# Nanobody mutations against an actinomycete DUF7660 protein

The site on this DUF7660 domain-containing protein from Actinomycetes posed a mixed chemical problem. Its largely helical surface set aromatic and aliphatic side chains among acids, arginines and amides, so a binder had to cover greasy patches without stranding polar groups. All structures and binding effects here were computed, and no design was made or assayed.

Target sequence: MDLDSQALNMSSRADLVEFLGGLADSFATHPERWQNANLPDFLNAWAAWLEDMDGYFQNRGESVPTSASWQLIAQMLLAARVYE

Starting nanobody: QVQLQESGGGLVQSGGSLRLSCAASRNFDSIQEYGWYRQAPGNQRELVASIFMFGQTSYVDSVKGRFTISRDIAENTVYLQMNSLNPEDTAVYYCKGVELRRRGIVDYWGKGTQVTVSS

Computed backbone of the complex, before any changes:
């Protein structure tokens, strides 16, 4: 199951653990797909996406999360790879 | 700068199938939404199907159950599988990508591929 599908279907802490392993493997095998490929850039992109994320959920007609969930953590990590 | 290139259009008989492809030149993973649109002569361009950043899909009612949008992340390509085609599906089909940036939303459009369904 690809990382996007894992995030979409995420429901447990164990799911997030497996997801993180896959995310690390993704960087090891396809670093060219990561626009934010060093730790400072990744962390800054993560923060920027969190600051802006209301728009993402609102544009999709979804409630803006008010607390962290395993799924939201996976979503923010995927976004942080490429958000600018 | 993302360039989108559609392929797979053509002439098909009613009841037939076609598979459209939309190849992205770069930055495939940064696009939050890919969509297929179509425009018949004399009509406005209309949304047909969307696939979102995390894999969710959406369809307009007239194609639901007949069309399937999908993607291959490794090949930077979005597909539209069109089954049970009828003459009303005749149109130019366009691929669209939507990218959210801090400075706003950026839309990318392909040049379109013609689909013609004969009766």
């Amino acid at each position: 199951m690809d990382l996007d599908s894992q995030a979409l279907n995420m429901s447990s802490r164990a799911d997030l653990v497996e997801f993180l392993g896959g995310l690390a493997d993704s960087f090891a095998t396809h670093p060219e797909r990561w626009q934010n490929a060093n730790l400072p850039d990744f962390l800054n992109a993560w923060a920027a996406w969190l600051e802006d994320m209301d728009g993402y959920f609102q544009n999709r007609g979804e409630s803006v999360p008010t607390s962290a969930s395993w799924q939201l953590i996976a979503q923010m990590l995927l976004a942080a790879r490429v958000y600018e | 700068q993302v360039q989108l290139q559609e392929s797979g259009g053509g002439l098909v008989q009613s009841g037939g199938s076609l598979r459209l492809s939309c190849a992205a030149s770069r930055n495939f993973d940064s696009i939050q939404e890919y969509g297929w649109y179509r425009q018949a002569p004399g009509n406005q361009r209309e949304l047909v199907a969307s696939i979102f950043m995390f894999g969710q899909t959406s369809y307009v009612d007239s194609v639901k159950g007949r069309f399937t949008i999908s993607r291959d992340i490794a090949e930077n390509t979005v597909y539209l599988q069109m089954n049970s085609l009828n003459p009303e599906d005749t149109a130019v089909y366009y691929c669209k990508g939507v990218e959210l940036r801090r400075r706003g939303i950026v839309d990318y459009w392909g040049k379109g591929t013609q689909v013609t369904v004969s009766s």

Residues are numbered sequentially along each chain, not by an antibody scheme. Every mutation was in the binder, and each mutant was built on and compared with the current lead, the best design up to that point.

## 1. p.Gln56Pro

Binder Gln56, in CDR2, lay against target Leu8 and hydrogen-bonded to target Arg60. Proline left the modelled interaction about as strong, and was not kept. It only grazed Arg60, suggesting that the glutamine's contacts contributed little here.

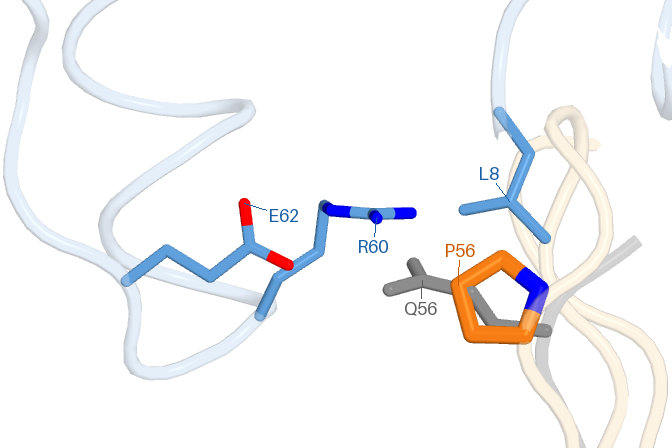
Binder p.Gln56Pro near target Leu8, Arg60 and Glu62, with the old side chain gray, the new one orange and target residues blue. These views use one predicted model apiece and draw its polar contacts as dashes; the discussion ignores those that don't recur across predictions.

## 2. p.Ser30Asp

Ser30, in CDR1, rested on target Val82. The calculation disfavored aspartate, and the starting design remained the lead. No reliable pose emerged, but a charged group would plausibly be costly to bury against valine.

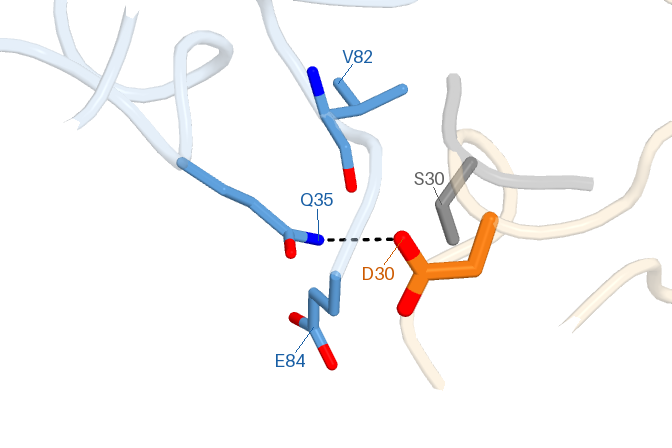
Binder p.Ser30Asp beside target Gln35, Val82 and Glu84.

## 3. p.Ile105Asn

Ile105, in CDR3, only brushed target Asn59. Asparagine made no appreciable difference to the prediction and was dropped. It formed no lasting target contact, consistent with a peripheral position.

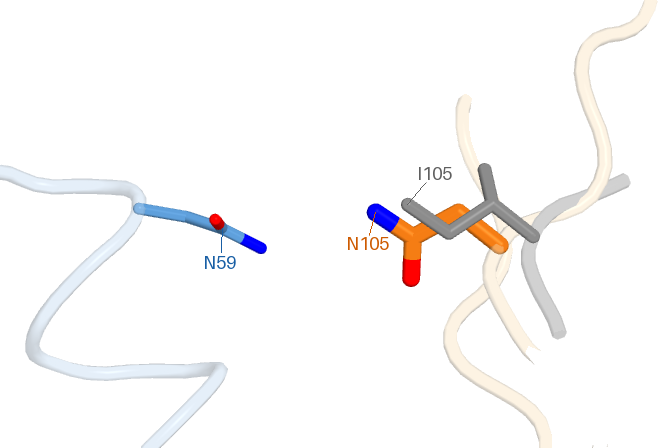
Binder p.Ile105Asn near target Asn59.

## 4. p.Ser30Ala + p.Leu100Met

Ser30 sat against target Val82, and Leu100, in CDR3, against target Tyr83. The modelled interaction got stronger, and this mutant became the current lead. Ala30 kept the valine contact, while Met100 reached target Tyr56 as well as Tyr83. A methyl group may suit valine, and flexible methionine may fit better among aromatic rings, but neither mutation was tried alone.

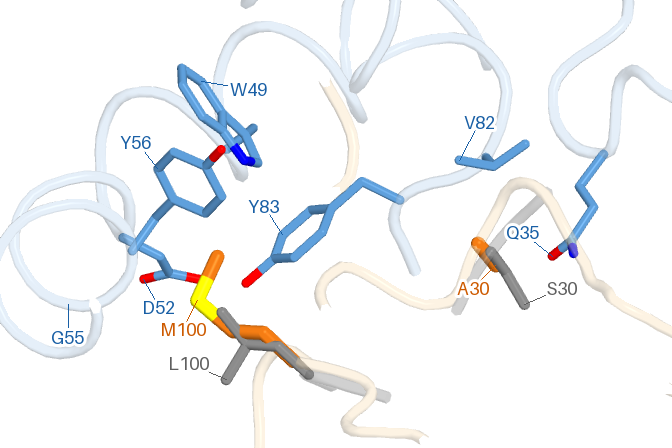
Binder p.Ser30Ala + p.Leu100Met with target Gln35, Trp49, Tyr56, Val82 and Tyr83.

## 5. p.Asp29Ile + p.Arg101Glu

Asp29, in CDR1, formed a salt bridge with target Arg33, while Arg101, in CDR3, skimmed target Tyr83 and Glu84. The pair was strongly disfavored by the calculation and discarded. The mutant could not be placed with confidence. Isoleucine cannot form the salt bridge, and glutamate might repel Glu84, so either could have been responsible.

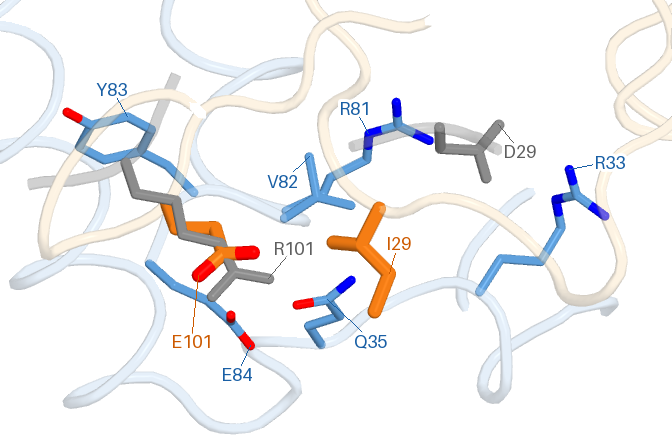
Binder p.Asp29Ile + p.Arg101Glu laid onto the earlier design's pose, near target Arg33, Tyr83 and Glu84.

## 6. p.Ala30Leu

Ala30 touched target Val82. With leucine, the modelled interaction became much weaker, so alanine stayed. The pose was uncertain, but since serine and alanine fitted while aspartate and leucine fared worse, space here was probably tight.

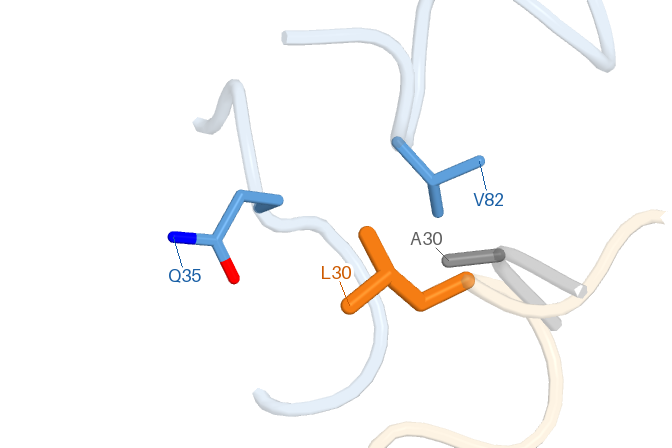
Binder p.Ala30Leu beside target Gln35 and Val82.

## 7. p.Phe54His + p.Gln56Val

In CDR2, Phe54 nestled against target Tyr56, Gln75 and Leu78, and binder Gln56 against target Leu8. The calculation disfavored this mutant, leaving the lead unchanged. It gave no dependable pose. A smaller, more polar ring may have covered the largely hydrophobic patch less well, though the valine could also have contributed.

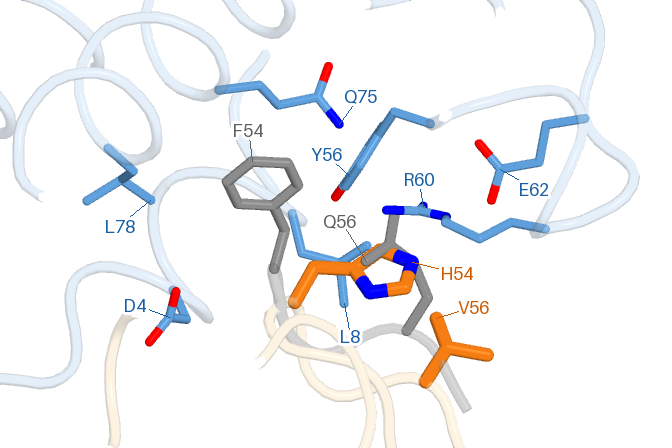
Binder p.Phe54His + p.Gln56Val with target Leu8, Tyr56, Arg60, Gln75 and Leu78.

## 8. p.Phe54Tyr + p.Ile105Gly

Phe54 covered target Tyr56, Gln75 and Leu78, whereas Ile105 lightly touched target Asn59. Predicted binding weakened, and neither mutation was retained. With the pose unresolved, an awkwardly buried hydroxyl and a CDR3 loosened by glycine were both possible causes.

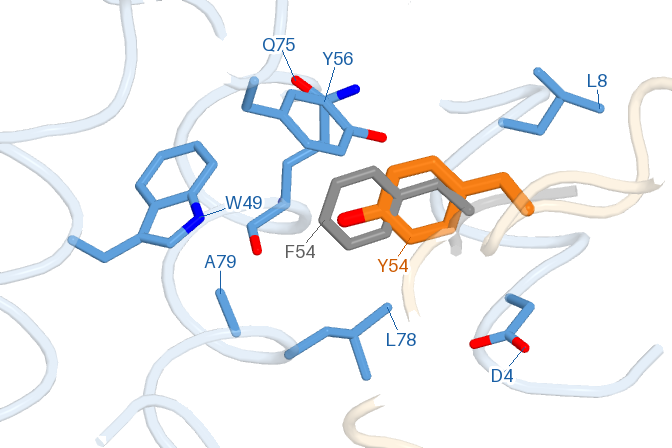
Binder p.Phe54Tyr among target Trp49, Tyr56, Gln75, Leu78 and Ala79.

## 9. p.Gln56Pro

In the current lead, binder Gln56 contacted target Leu8 without hydrogen-bonding to target Arg60. The calculation was essentially indifferent to proline, and the lead stood. Pro56 just reached Arg60. Binder Phe54 gained target Ala7 while framework Arg71 lost its packing against target Asp4, changes that may have offset each other.

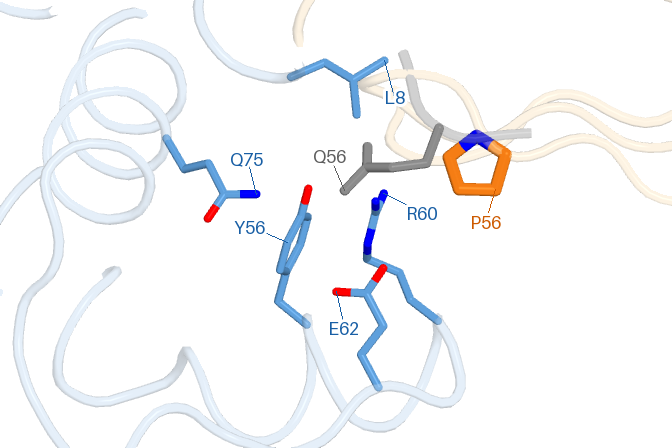
Binder p.Gln56Pro with target Leu8, Tyr56, Arg60, Glu62 and Gln75.

## 10. p.Asp29Glu

Asp29 was paired with target Arg33. Glutamate left predicted binding about level and was not adopted. The longer acid bridged to target Arg81 instead. Meanwhile, framework Ile73 and Asn76 lost their hydrogen bonds to Arg33, and binder Arg71 stopped packing against target Asp4. The new ion pair may have compensated for those losses.

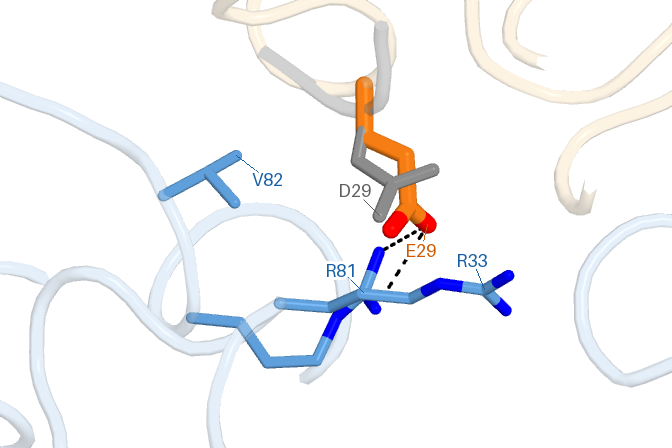
Binder p.Asp29Glu near target Arg33, Arg81 and Val82.

## 11. p.Met100Val + p.Arg102Ile

Met100 lay on target Tyr56 and Tyr83. Arg102, also in CDR3, packed against target Ala48, Tyr83 and Glu84, formed salt bridges with target Glu51 and Asp52, and made a backbone-to-backbone hydrogen bond with Glu84. The modelled interaction weakened sharply, and the mutant was set aside. No trustworthy pose was found. These shorter, β-branched residues probably lacked the reach, and isoleucine offered the acids no charge, but their effects could not be separated.

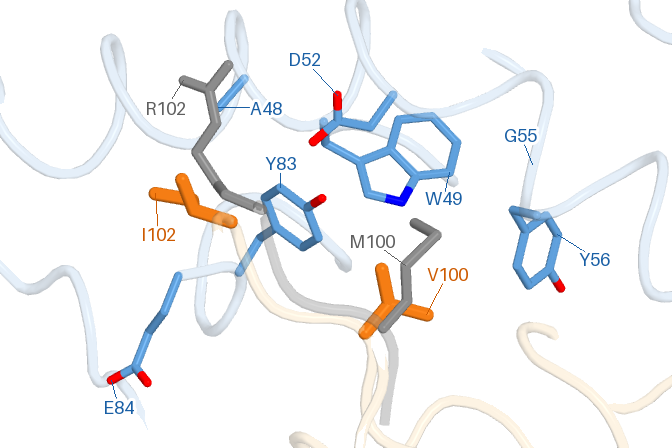
Binder p.Met100Val + p.Arg102Ile laid onto the earlier design's pose, with target Ala48, Asp52, Tyr56, Tyr83 and Glu84.

## 12. p.Val98Phe + p.Glu99Gln

In CDR3, Val98 had no consistent target contact, and Glu99 sat close to the like-charged target Glu84. The calculation strongly favored the pair, which became the current lead.

Phe98 reached target Asn59, and Gln99 hydrogen-bonded to Glu84. Elsewhere, binder Asn27 gained a hydrogen bond to Glu84, binder Gln32 met target Trp49, and Met100 met target Asp52. Binder Arg71 and Arg102 lost packing against target Asp4 and Tyr83, respectively. Replacing an acid with its amide likely turned repulsion into attraction, and the larger ring may have filled empty space. The gain belonged to the two together.

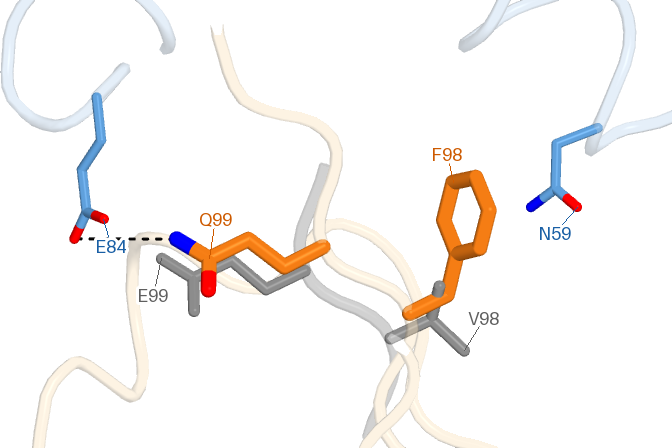
Binder p.Val98Phe + p.Glu99Gln with target Asn59 and Glu84.

## 13. p.Gln56Pro

Binder Gln56 now touched target Leu8 and again hydrogen-bonded to target Arg60. Proline made the modelled interaction stronger and was carried forward.

Pro56 packed against both Leu8 and Arg60. Binder Phe52 and the Met53 backbone engaged target Tyr56, and Phe54 reached target Trp49. Proline restricts the backbone and may have steadied CDR2 in a useful shape. Since it had been neutral in both earlier backgrounds, its benefit apparently depended on the CDR3 changes just adopted.

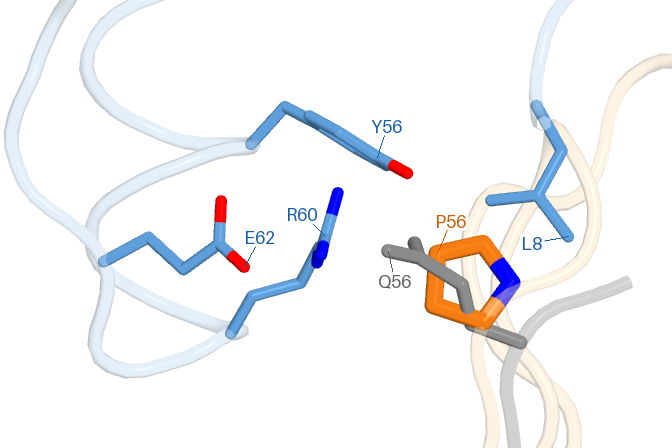
Binder p.Gln56Pro with target Leu8, Tyr56, Arg60 and Glu62.

## 14. p.Phe54Tyr + p.Arg101Lys

Phe54 contacted target Trp49, Tyr56, Gln75 and Leu78, and Arg101 leaned on target Glu84. This combination was disfavored by the calculation and was not kept.

Tyr54 gained target Ala79 and a backbone hydrogen bond with Gln75, but lost Trp49. Lys101 added a salt bridge to Glu84 and a backbone hydrogen bond with target Tyr83. Binder Gln32 also left Trp49, and binder Phe52 traded target Tyr56 for Asn59. The new polar bonds perhaps could not repay the lost aromatic packing, although neither mutation was isolated.

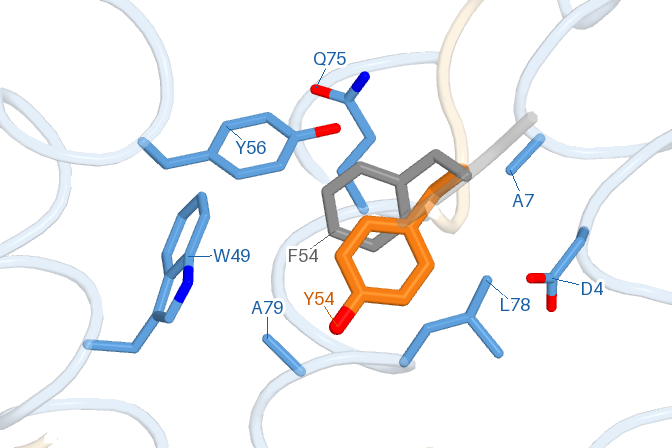
Binder p.Phe54Tyr among target Trp49, Tyr56, Gln75, Leu78 and Ala79.

## 15. p.Arg102His

Arg102 hydrogen-bonded to the backbone of target Asn44, packed against target Ala48 and Glu84, and paired its own backbone with that of Glu84. Histidine made the modelled interaction far weaker, so arginine stayed.

His102 kept Ala48 and the Glu84 backbone bond and engaged target Asp52 and Tyr83, but no longer reached Asn44. Binder Gln32, Glu33 and Phe52 lost contacts with target Trp49, Asn59 and Tyr56, respectively, despite gains by binder Phe54 and Arg101. Like isoleucine, histidine lacks arginine's length and dependable charge, which probably mattered beside this acidic surface.

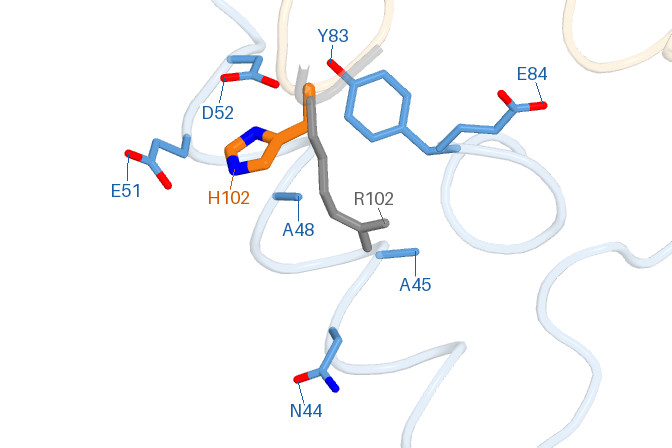
Binder p.Arg102His with target Asn44, Ala48, Glu51, Asp52, Tyr83 and Glu84.

## 16. p.Phe98Ser + p.Arg101Lys

Phe98 rested on target Asn59, and Arg101 on target Glu84. The calculation came out heavily against this mutant, and the lead was retained.

Ser98 made no stable target contact, while Lys101 formed a salt bridge with Glu84. Binder Gln32, Glu33 and Phe52 lost the same contacts as with His102, and new ones appeared at target Asp4 and Arg60. Removing the ring may have let the binder shift, but lysine, present in both this mutant and mutant 14, could have shared the blame.

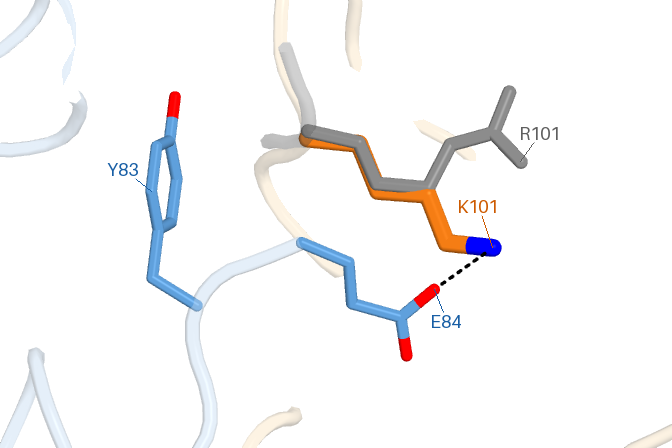
Binder p.Arg101Lys beside target Tyr83 and Glu84.

## What this target wants from a binder

The best design was mutant 13, carrying p.Ser30Ala + p.Gln56Pro + p.Val98Phe + p.Glu99Gln + p.Leu100Met. Its interface was confidently modelled, and its predicted binding was far stronger than that of the starting design.

Best sequence: QVQLQESGGGLVQSGGSLRLSCAASRNFDAIQEYGWYRQAPGNQRELVASIFMFGPTSYVDSVKGRFTISRDIAENTVYLQMNSLNPEDTAVYYCKGFQMRRRGIVDYWGKGTQVTVSS

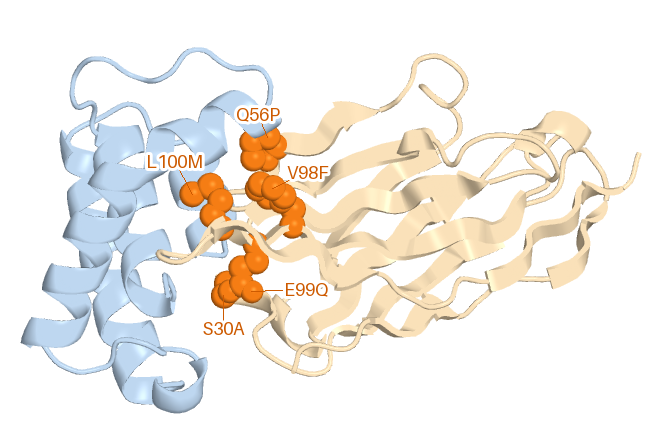
The whole final complex, with the target pale blue, the binder pale orange and side chains that differ from the start as orange spheres.

The predictions favored nonpolar cover around target Trp49 and Tyr56, supplied by binder Phe54 and flexible Met100 with help from binder Gln32 and Phe52. They preferred a small residue at binder position 30, against target Val82, and a long cationic arginine at binder position 102. Binder Phe98 on target Asn59 and neutral Gln99 beside target Glu84 were favored as a pair, and proline at binder position 56 helped only once they were present. Either acid served at binder position 29, facing target arginines, while position 105 tolerated asparagine.

The predictions argued against bulk or charge at binder position 30 and against histidine at 102. On the weaker evidence of paired mutations, they also discouraged polar rings at 54, small side chains at 98, valine at 100 and acids near target Glu84. Added salt bridges and hydrogen bonds did not rescue mutants that lost packing around the target's aromatic residues.